# Nanobody variants against the RelE toxin

The target is RelE, the toxin of an addiction module from Bacteroidales; the binder is a nanobody. Residues are numbered sequentially along each chain.

Target sequence: MSKFALVNIDAVQGIQMFEKLVVDGVAPFDTFEDELEGKDRRSLEKIYFYMNEVANIRTLPNTKFKDITPRKENVKEYEFKEGNLRVYAIKKFGGKIIILGGYKNRQKQDLRKFRSLKEQYLNQEIEKTNKDEKSRTPKK

Starting nanobody: EVQLVESGGGVVQPGGSLRLSCVASRIITDLGLVAWYRQTPGNQRDWLATITRYGSTTYADSVKGRFTVSRDNAKNTVYLQMNSLRPEDTALYYCRDVKNNYWGQGTLVTVSS

The two are predicted to dock like this:
């Protein structure tokens, strides 16, 4: 069973809090950043700029920041885009959680992984809430 | 064969500081993402901090503001600066080359009066 945590993305400063998902002590976004070279590295720098714009409630065109939420999904999903890179996030009260970085030519498999991690994280949060309620209100 | 070596551990008083080093073997020519962990007896290793090859850092909430990770790529070395140390920071400290899953042998930090 994977352990999930959230940590701040310190490079993103604004009214909205940007965090990244940590899975068993390593953020998938950090692994993604570490792999990049050349023009992909520069594209990620632009994506950090876009995150800062969103964190400060400024508008971006759909070619850079897009709502990708499926029908009937309660939790908003977002995609940051630049060049070959795609960075996937979900909405959280007061901010956004970056879950995964990926590539234009792997979009189908990257989306499956993104949504799998999203669901696992959200289920853990539901389980945590259920345990806290049980602890605080014992039946006897 | 040893590919990462931690050093700089020791005994300090509460409120004190230590700087740990993680030196990678010259065989590791492209040291990338490095993470620091600590472990107390009978417990899992706890993640503390991560630094990418480009210097981007991430910290666990338990150490944010007190610990700083940095790197010197010319020396193939990553550092963990630990300030405002507390007795609960007593542990064996490890660095990890995340891509290759190399671990060092650890360096002991003891915080006691």
């Amino acid at each position: 069973m994977s352990k999930f945590a959230l940590v701040n993305i310190d490079a993103v400063q604004g009214i909205q809090m940007f965090e990244k998902l940590v899975v068993d002590g390593v953020a998938p976004f950090d692994t993604f950043e570490d792999e990049l070279e050349g023009k992909d590295r520069r594209s990620l720098e632009k994506i950090y700029f876009y995150m800062n714009e969103v964190a400060n409630i400024r508008t971006l065109p759909n070619t850079k920041f897009k709502d990708i939420t499926p029908r009937k999904e309660n939790v908003k999903e977002y995609e940051f885009k630049e060049g070959n890179l795609r960075v996937y996030a979900i909405k959280k009260f007061g901010g956004k959680i970056i879950i995964l970085g990926g590539y234009k030519n792997r979009q189908k498999q990257d989306l499956r992984k993104f949504r799998s991690l999203k669901e696992q994280y959200l289920n853990q949060e539901i389980e945590k809430t259920n345990k806290d309620e049980k602890s605080r209100t014992p039946k006897k | 064969e040893v590919q990462l070596v931690e050093s700089g551990g020791g005994v300090v008083q509460p409120g004190g500081s230590l700087r740990l080093s993680c030196v990678a073997s010259r065989i590791i020519t492209d040291l990338g993402l490095v993470a620091w962990y600590r472990q107390t007896p009978g417990n899992q290793r706890d993640w503390l901090a991560t630094i990418t090859r480009y210097g981007s850092t991430t910290y666990a909430d338990s150490v944010k503001g007190r610990f700083t990770v940095s790197r010197d790529n010319a020396k193939n070395t990553v550092y963990l600066q630990m300030n405002s140390l507390r007795p609960e920071d007593t542990a064996l400290y490890y660095c990890r080359d995340v891509k290759n899953n190399y671990w060092g042998q650890g360096t002991l930090v003891t915080v006691s009066s």

Both the structures and the outcomes described here are computed; the rankings come from predicted interfaces, not from measured affinities.

## L33Y + T52I + Y54W

The first variant changes three binder residues, L33 in CDR1 and T52 and Y54 in CDR2. Computationally, it binds favorably compared with the starting design. L33 sits against target D30 and D34; Y33 reaches V26, T31 and D34 instead. T52 makes only slight contact, whereas I52 lies firmly against target D30, E33 and D34. Y54 hydrogen-bonds to the backbone of L36 and stacks on R41; W54 keeps both contacts and adds the backbones of E33 and D34. The larger side chains probably fill the site better, though the three mutations can't be ranked separately. This variant becomes the incumbent.

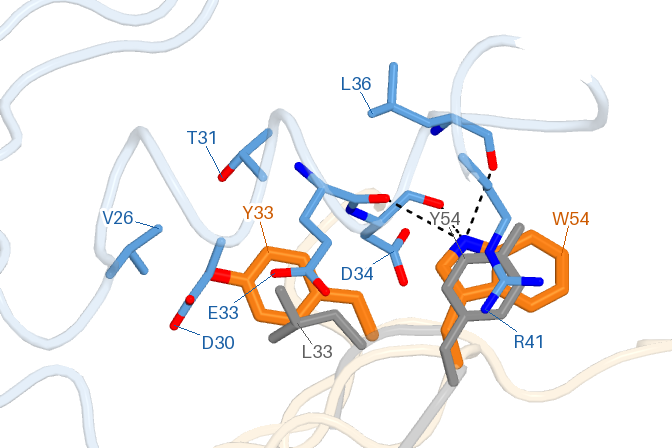
Close-up of L33Y and Y54W, with the old side chains in gray, the new ones in orange and target residues V26, D30, T31, E33, D34, L36 and R41 in blue. Here and below, any dashes link polar atoms that lie close in one sampled model; the text follows the consensus of the predictions, so the two can differ.

## T50R + Y59N + V98E

Here T50 and Y59 in CDR2 and V98 in CDR3 change together. Predicted affinity decreases sharply relative to the incumbent. T50 and Y59 are peripheral, making slight contact with target G25 and D30 and with V7, respectively. V98 does more, resting on target V26. The variant has no reliably modelled pose, so there are no new contacts to read. A charged glutamate is an unlikely partner for a valine, which may be part of the problem, but the loss belongs to the trio. The incumbent stays.

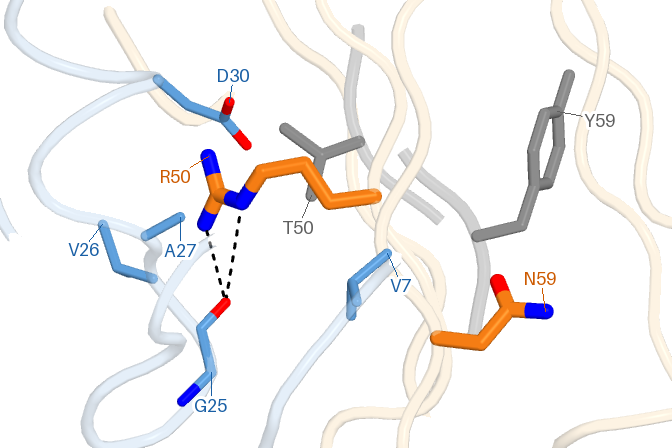
Close-up of T50R and Y59N, with target residues V7, G25, V26, A27 and D30.

## I52R

This single mutation puts an arginine in the middle of CDR2. The variant shows a plain loss in predicted affinity relative to the incumbent. I52 lies against target D30, E33 and D34, and R52 forms salt bridges with all three. Y33 also gains hydrogen bonds, to D34 and to the backbone of D30. Against that, R52 comes close to K20, a like charge, while R53 loses its salt bridge with E37 and a hydrogen bond to D34, and W54 loses the one to the backbone of E33. The new salt bridges probably don't repay what the neighbors give up. The incumbent stays.

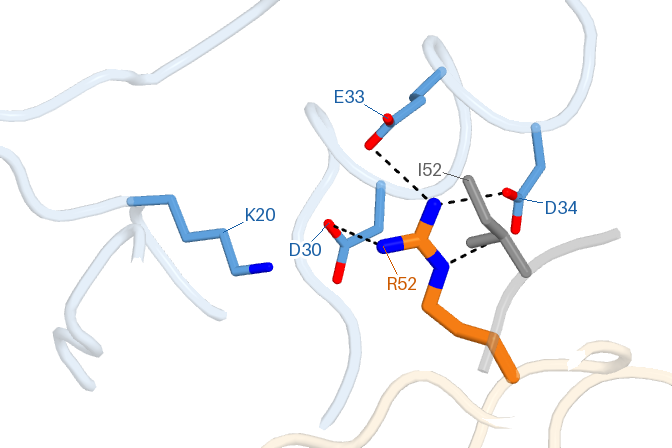
Close-up of I52R, with target residues K20, D30, E33 and D34.

## Y33N + T50H

One mutation falls in CDR1 and one in CDR2. The predicted outcome, with the incumbent as the point of comparison, is a large loss. Y33 covers target V26, T31 and D34; N33 keeps only a hydrogen bond from its own backbone to D34. H50 actually improves on T50 locally, packing against target D30 and hydrogen-bonding to it. W54, though, loses its bond to the backbone of E33. The likeliest reading is that a small polar side chain can't replace the tyrosine's aromatic surface, though the two mutations aren't separated. The incumbent stays.

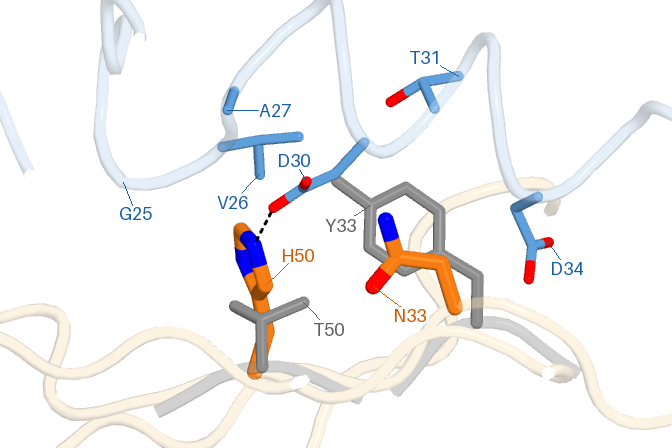
Close-up of Y33N and T50H, with target residues G25, V26, A27, D30, T31 and D34.

## W54F + V98G

This variant alters W54 in CDR2 and V98 in CDR3. It is predicted to be a much weaker binder of the target than the incumbent. W54 hydrogen-bonds to the backbones of target E33, D34 and L36 and packs on D34 and R41, while V98 rests on V26. The variant's pose is too uncertain to show what replaces these contacts. Phenylalanine is aromatic but can't form side-chain hydrogen bonds, and glycine has no side chain to offer V26, so either change could hurt. The incumbent stays.

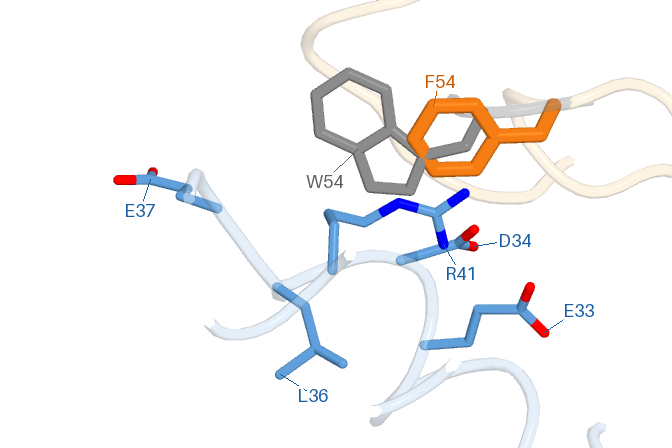
Close-up of W54F, with target residues E33, D34, L36, E37 and R41.

## Y33R + T50I + I52L

Three positions change, one in CDR1 and two in CDR2. The model has this variant binding the target far more loosely than the incumbent. Y33 and I52 both lean on target D34, Y33 also covering V26 and T31, and I52 covering D30 and E33; T50 is marginal. No trustworthy pose emerges for the variant. Isoleucine to leucine is a mild swap, so the loss of the tyrosine ring may matter more, but nothing here isolates it. The incumbent stays.

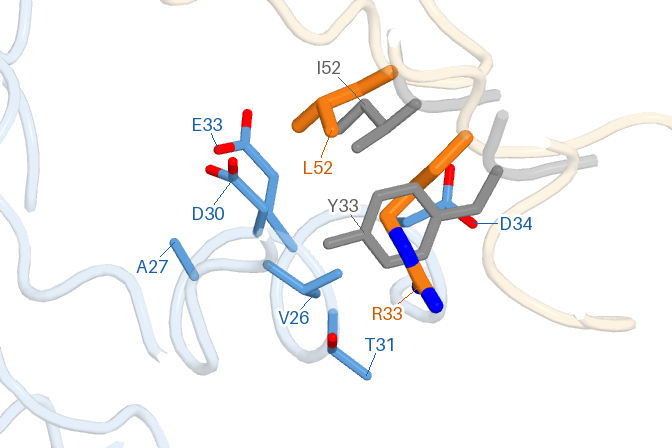
Close-up of Y33R and I52L, with target residues V26, A27, D30, T31, E33 and D34.

## W54Y

This mutation alone returns position 54 to the tyrosine of the starting design. Computationally, the variant binds very unfavorably compared with the incumbent. W54 reaches the backbones of target E33, D34 and L36 and packs on D34 and R41; for Y54, no pose is modelled with confidence. Tyrosine is aromatic and can hydrogen-bond, so those two properties are evidently not enough here, and the larger tryptophan surface probably counts. With no companion mutation, the predicted loss belongs to position 54. The incumbent stays.

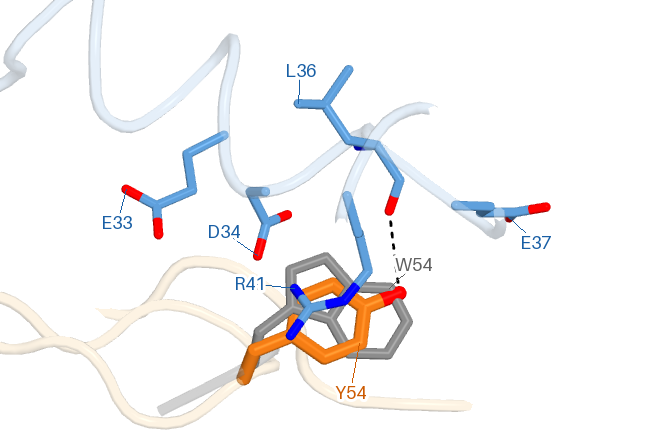
Close-up of W54Y, with target residues E33, D34, L36, E37 and R41.

## Y33L + I52T + W54S

The same three positions as in the first variant change again, this time to leucine, threonine and serine. Predicted affinity falls far below that of the incumbent. Y33, I52 and W54 together cover target V26, D30, T31, E33, D34 and R41, and the variant has no dependable pose in which to look for substitutes. Each new side chain is smaller than the old one, so the site is probably left underfilled, with the blame shared among the three. The incumbent stays.

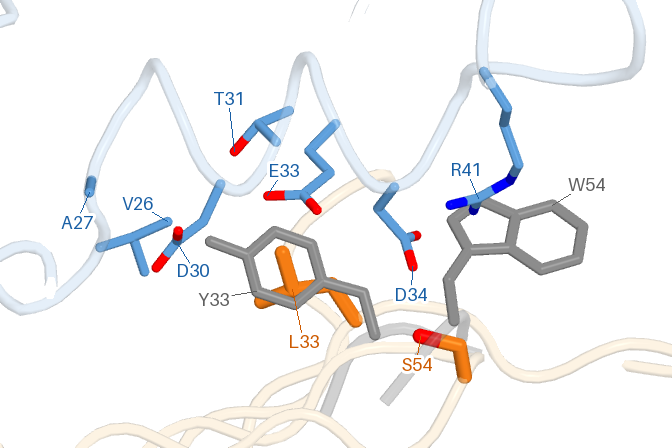
Close-up of Y33L and W54S, with target residues V26, A27, D30, T31, E33, D34 and R41.

## S56T + T58S

These two mutations at the end of CDR2 exchange one small hydroxyl residue for another. The variant shows a plain gain in predicted affinity over the incumbent. T56 keeps the hydrogen bond that S56 makes to target E33. S58 keeps the bonds to target K20 and D30 but gives up the packing of T58 on V7 and K20. Elsewhere, Y33 gains a hydrogen bond to the backbone of A27. That extra bond may help, but the contacts at 56 and 58 don't themselves explain the gain. This variant becomes the incumbent.

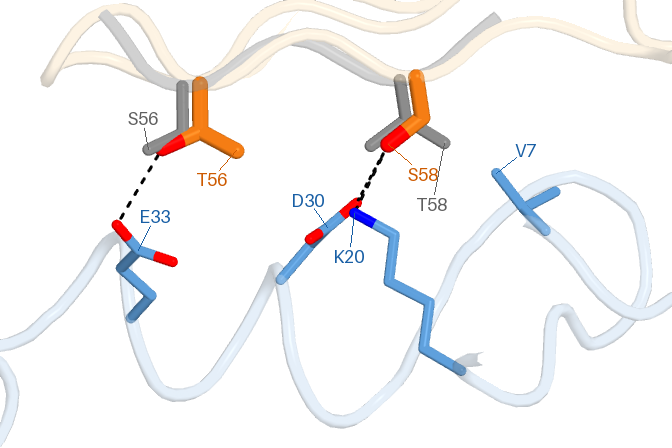
Close-up of S56T and T58S, with target residues V7, K20, D30 and E33.

## I52A + R96H

One mutation is in CDR2, the other in CDR3. The predicted outcome against the incumbent is a large loss. I52 lies against target D30, E33 and D34, while R96 makes only passing contact with D24 and V26. The variant's own pose is unreliable. Alanine is much smaller than isoleucine and probably leaves a gap over the acidic residues, though a contribution from R96H can't be excluded. The incumbent stays.

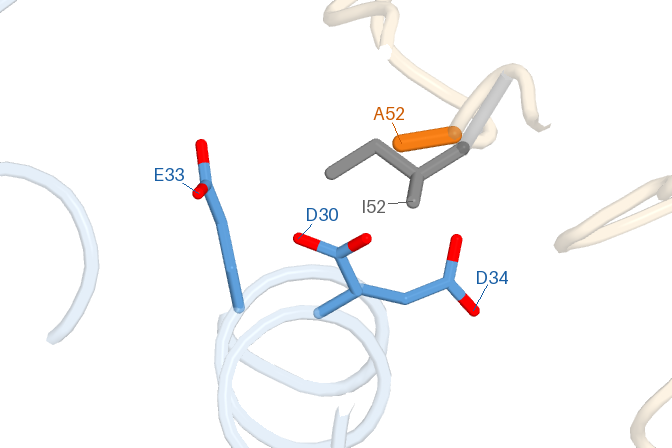
Close-up of I52A, the variant laid onto the earlier design's pose, with target residues D30, E33 and D34.

## Y33S + Y59R

A CDR1 tyrosine and a CDR2 tyrosine are replaced together. The variant is predicted to be a weaker binder than the incumbent, by a plain margin. Y33 packs on target V26, D30, T31 and D34 and bonds to the backbone of A27. S33 makes two hydrogen bonds to D34, one from its backbone and one from its side chain, and nothing more. Residue 59 touches V7 only lightly before and after. The lost tyrosine surface is the probable cause. The incumbent stays.

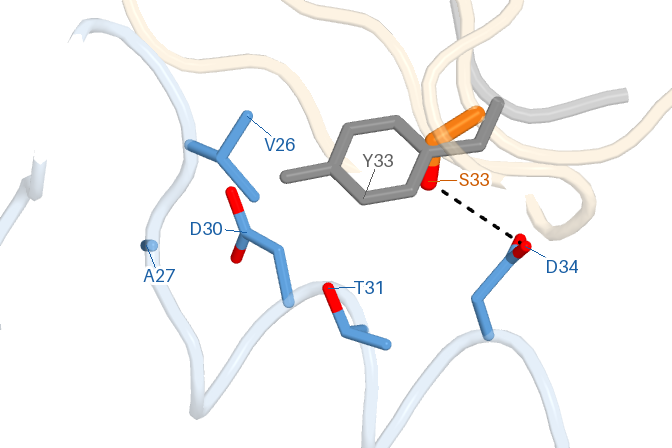
Close-up of Y33S, with target residues V26, A27, D30, T31 and D34.

## T56P + S58G

Both mutations remove a hydroxyl from the end of CDR2. The model has the variant binding the target far more loosely than the incumbent. T56 hydrogen-bonds to target E33, and S58 to K20 and D30. Neither proline nor glycine has a side chain that can form such bonds, which probably accounts for much of the loss, although the variant's pose is uncertain and the two changes come together. The incumbent stays.

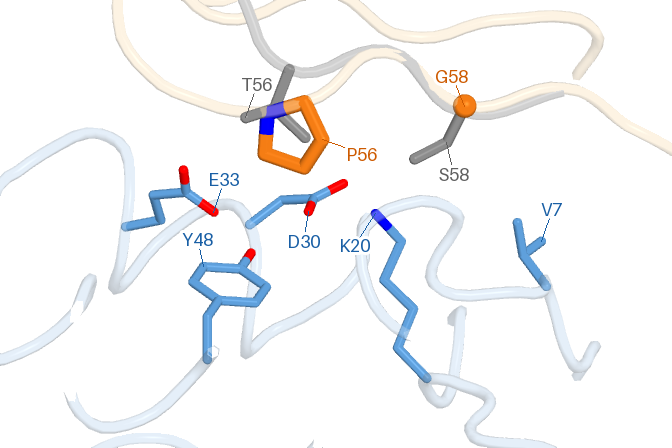
Close-up of T56P and S58G, the variant laid onto the earlier design's pose, with target residues V7, K20, D30, E33 and Y48.

## W54L

Position 54 changes alone, from tryptophan to leucine. Computationally, the variant compares very unfavorably with the incumbent. This time the contacts are legible: L54 still packs on target R41, but the packing on D34 and the hydrogen bonds to the backbones of E33, D34 and L36 are gone. R53 next door also loses its salt bridge with E37. Leucine is hydrophobic but can't hydrogen-bond through its side chain, which fits the loss. The incumbent stays.

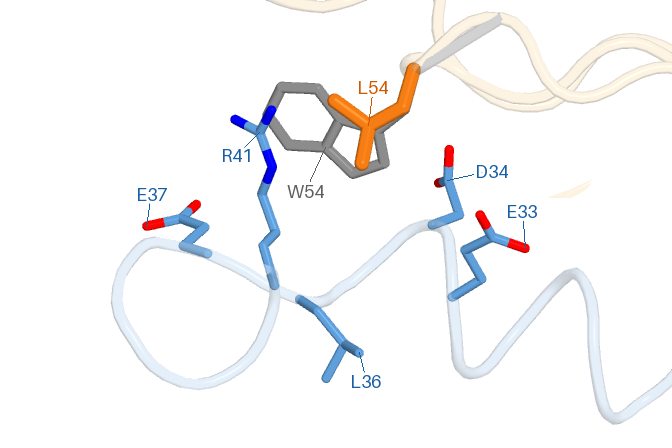
Close-up of W54L, with target residues E33, D34, L36, E37 and R41.

## I52R with T56 and S58 in place

The same mutation as before is now made on a binder carrying T56 and S58. Predicted affinity drops far below the incumbent's, a larger penalty than I52R carried earlier. I52 still rests on target D30, E33 and D34, but this time R52 has no confidently modelled pose, so the contacts don't explain why the penalty grows. Even beside three acidic residues, arginine does worse than isoleucine on both backgrounds. The incumbent stays.

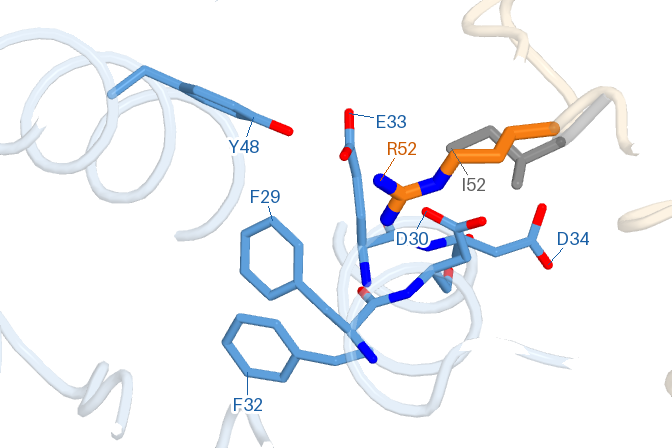
Close-up of I52R, the variant laid onto the earlier design's pose, with target residues F29, D30, F32, E33, D34 and Y48.

## D30R

This mutation is in the binder's CDR1, at its own D30, not the target's. The variant shows a plain gain in predicted affinity over the incumbent. Neither the aspartate nor the arginine holds a steady contact with the target, so the contacts don't explain the result. One possibility is charge: the site is rich in acidic residues, and swapping a negative side chain for a positive one may ease long-range repulsion. This variant becomes the incumbent.

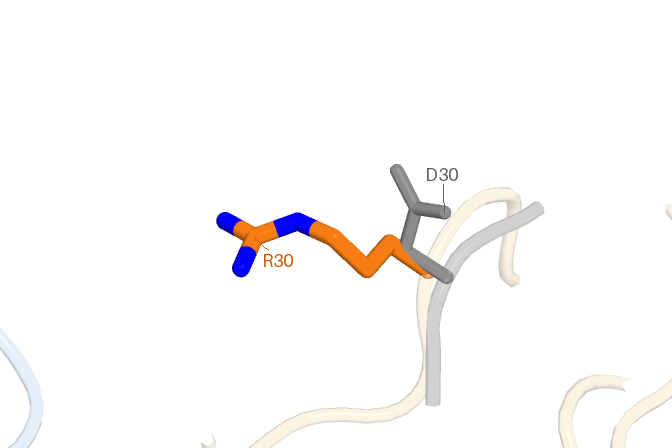
Close-up of D30R, with no target residue near enough to be drawn.

## S58D + Y59L

Two neighbors in CDR2 change together. The predicted outcome, set against the incumbent, is a large loss. S58 hydrogen-bonds to target K20 and D30, while Y59 only brushes V7. No reliable pose shows what D58 does. An added negative charge near target D30 is probably unwelcome, despite K20 close by, but Y59L may contribute too. The incumbent stays.

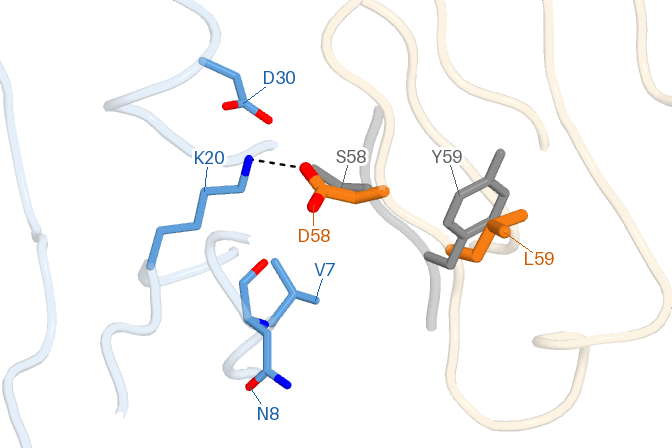
Close-up of S58D and Y59L, with target residues V7, N8, K20 and D30.

## The best design

The overall best is the D30R variant, which carries D30R + L33Y + T52I + Y54W + S56T + T58S relative to the start. It is predicted to bind far better than the starting design.

Best nanobody: EVQLVESGGGVVQPGGSLRLSCVASRIITRLGYVAWYRQTPGNQRDWLATIIRWGTTSYADSVKGRFTVSRDNAKNTVYLQMNSLRPEDTALYYCRDVKNNYWGQGTLVTVSS

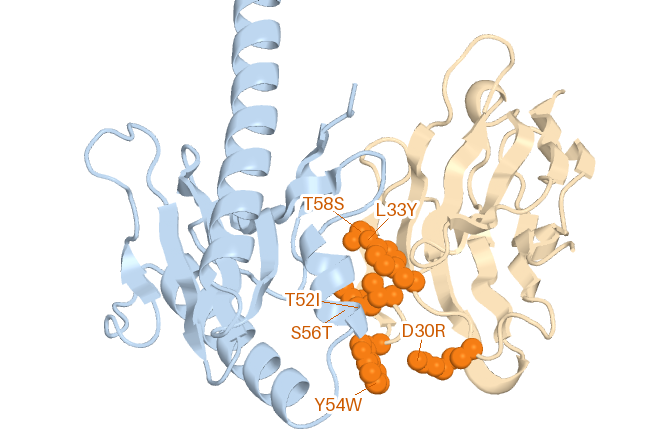
The whole final complex, with the target in pale blue, the binder in pale orange and the side chains that differ from the start as orange spheres.

## What RelE wants from a binder

The predictions favor a CDR2 built around W54, which combines a broad aromatic surface with hydrogen bonds to the backbones of target E33, D34 and L36. Tyrosine and leucine each fail there alone, and phenylalanine and serine fail in company.

Position 52 favors isoleucine against target D30, E33 and D34. Arginine loses twice on its own, so acidic neighbors alone don't justify a positive charge. Alanine, threonine and leucine also lose, but always alongside other mutations.

Position 33 favors tyrosine, which spans V26 to D34. Asparagine, serine, arginine and leucine all do worse, though never tested alone. Positions 56 and 58 favor small hydroxyl side chains facing E33, K20 and D30; proline, glycine and aspartate are best avoided, again with the doubt that paired changes leave.

V98 on target V26 looks worth keeping, since its glutamate and glycine versions lose, both in combination. W47 on V7, V22 and G25, R53 with D34 and E37, and K64 with D10 persist in the best design but are never mutated, so their importance is inferred from contacts alone. Finally, arginine at binder position 30 is favored without any contact to explain it, a reminder that a residue outside the interface can still matter.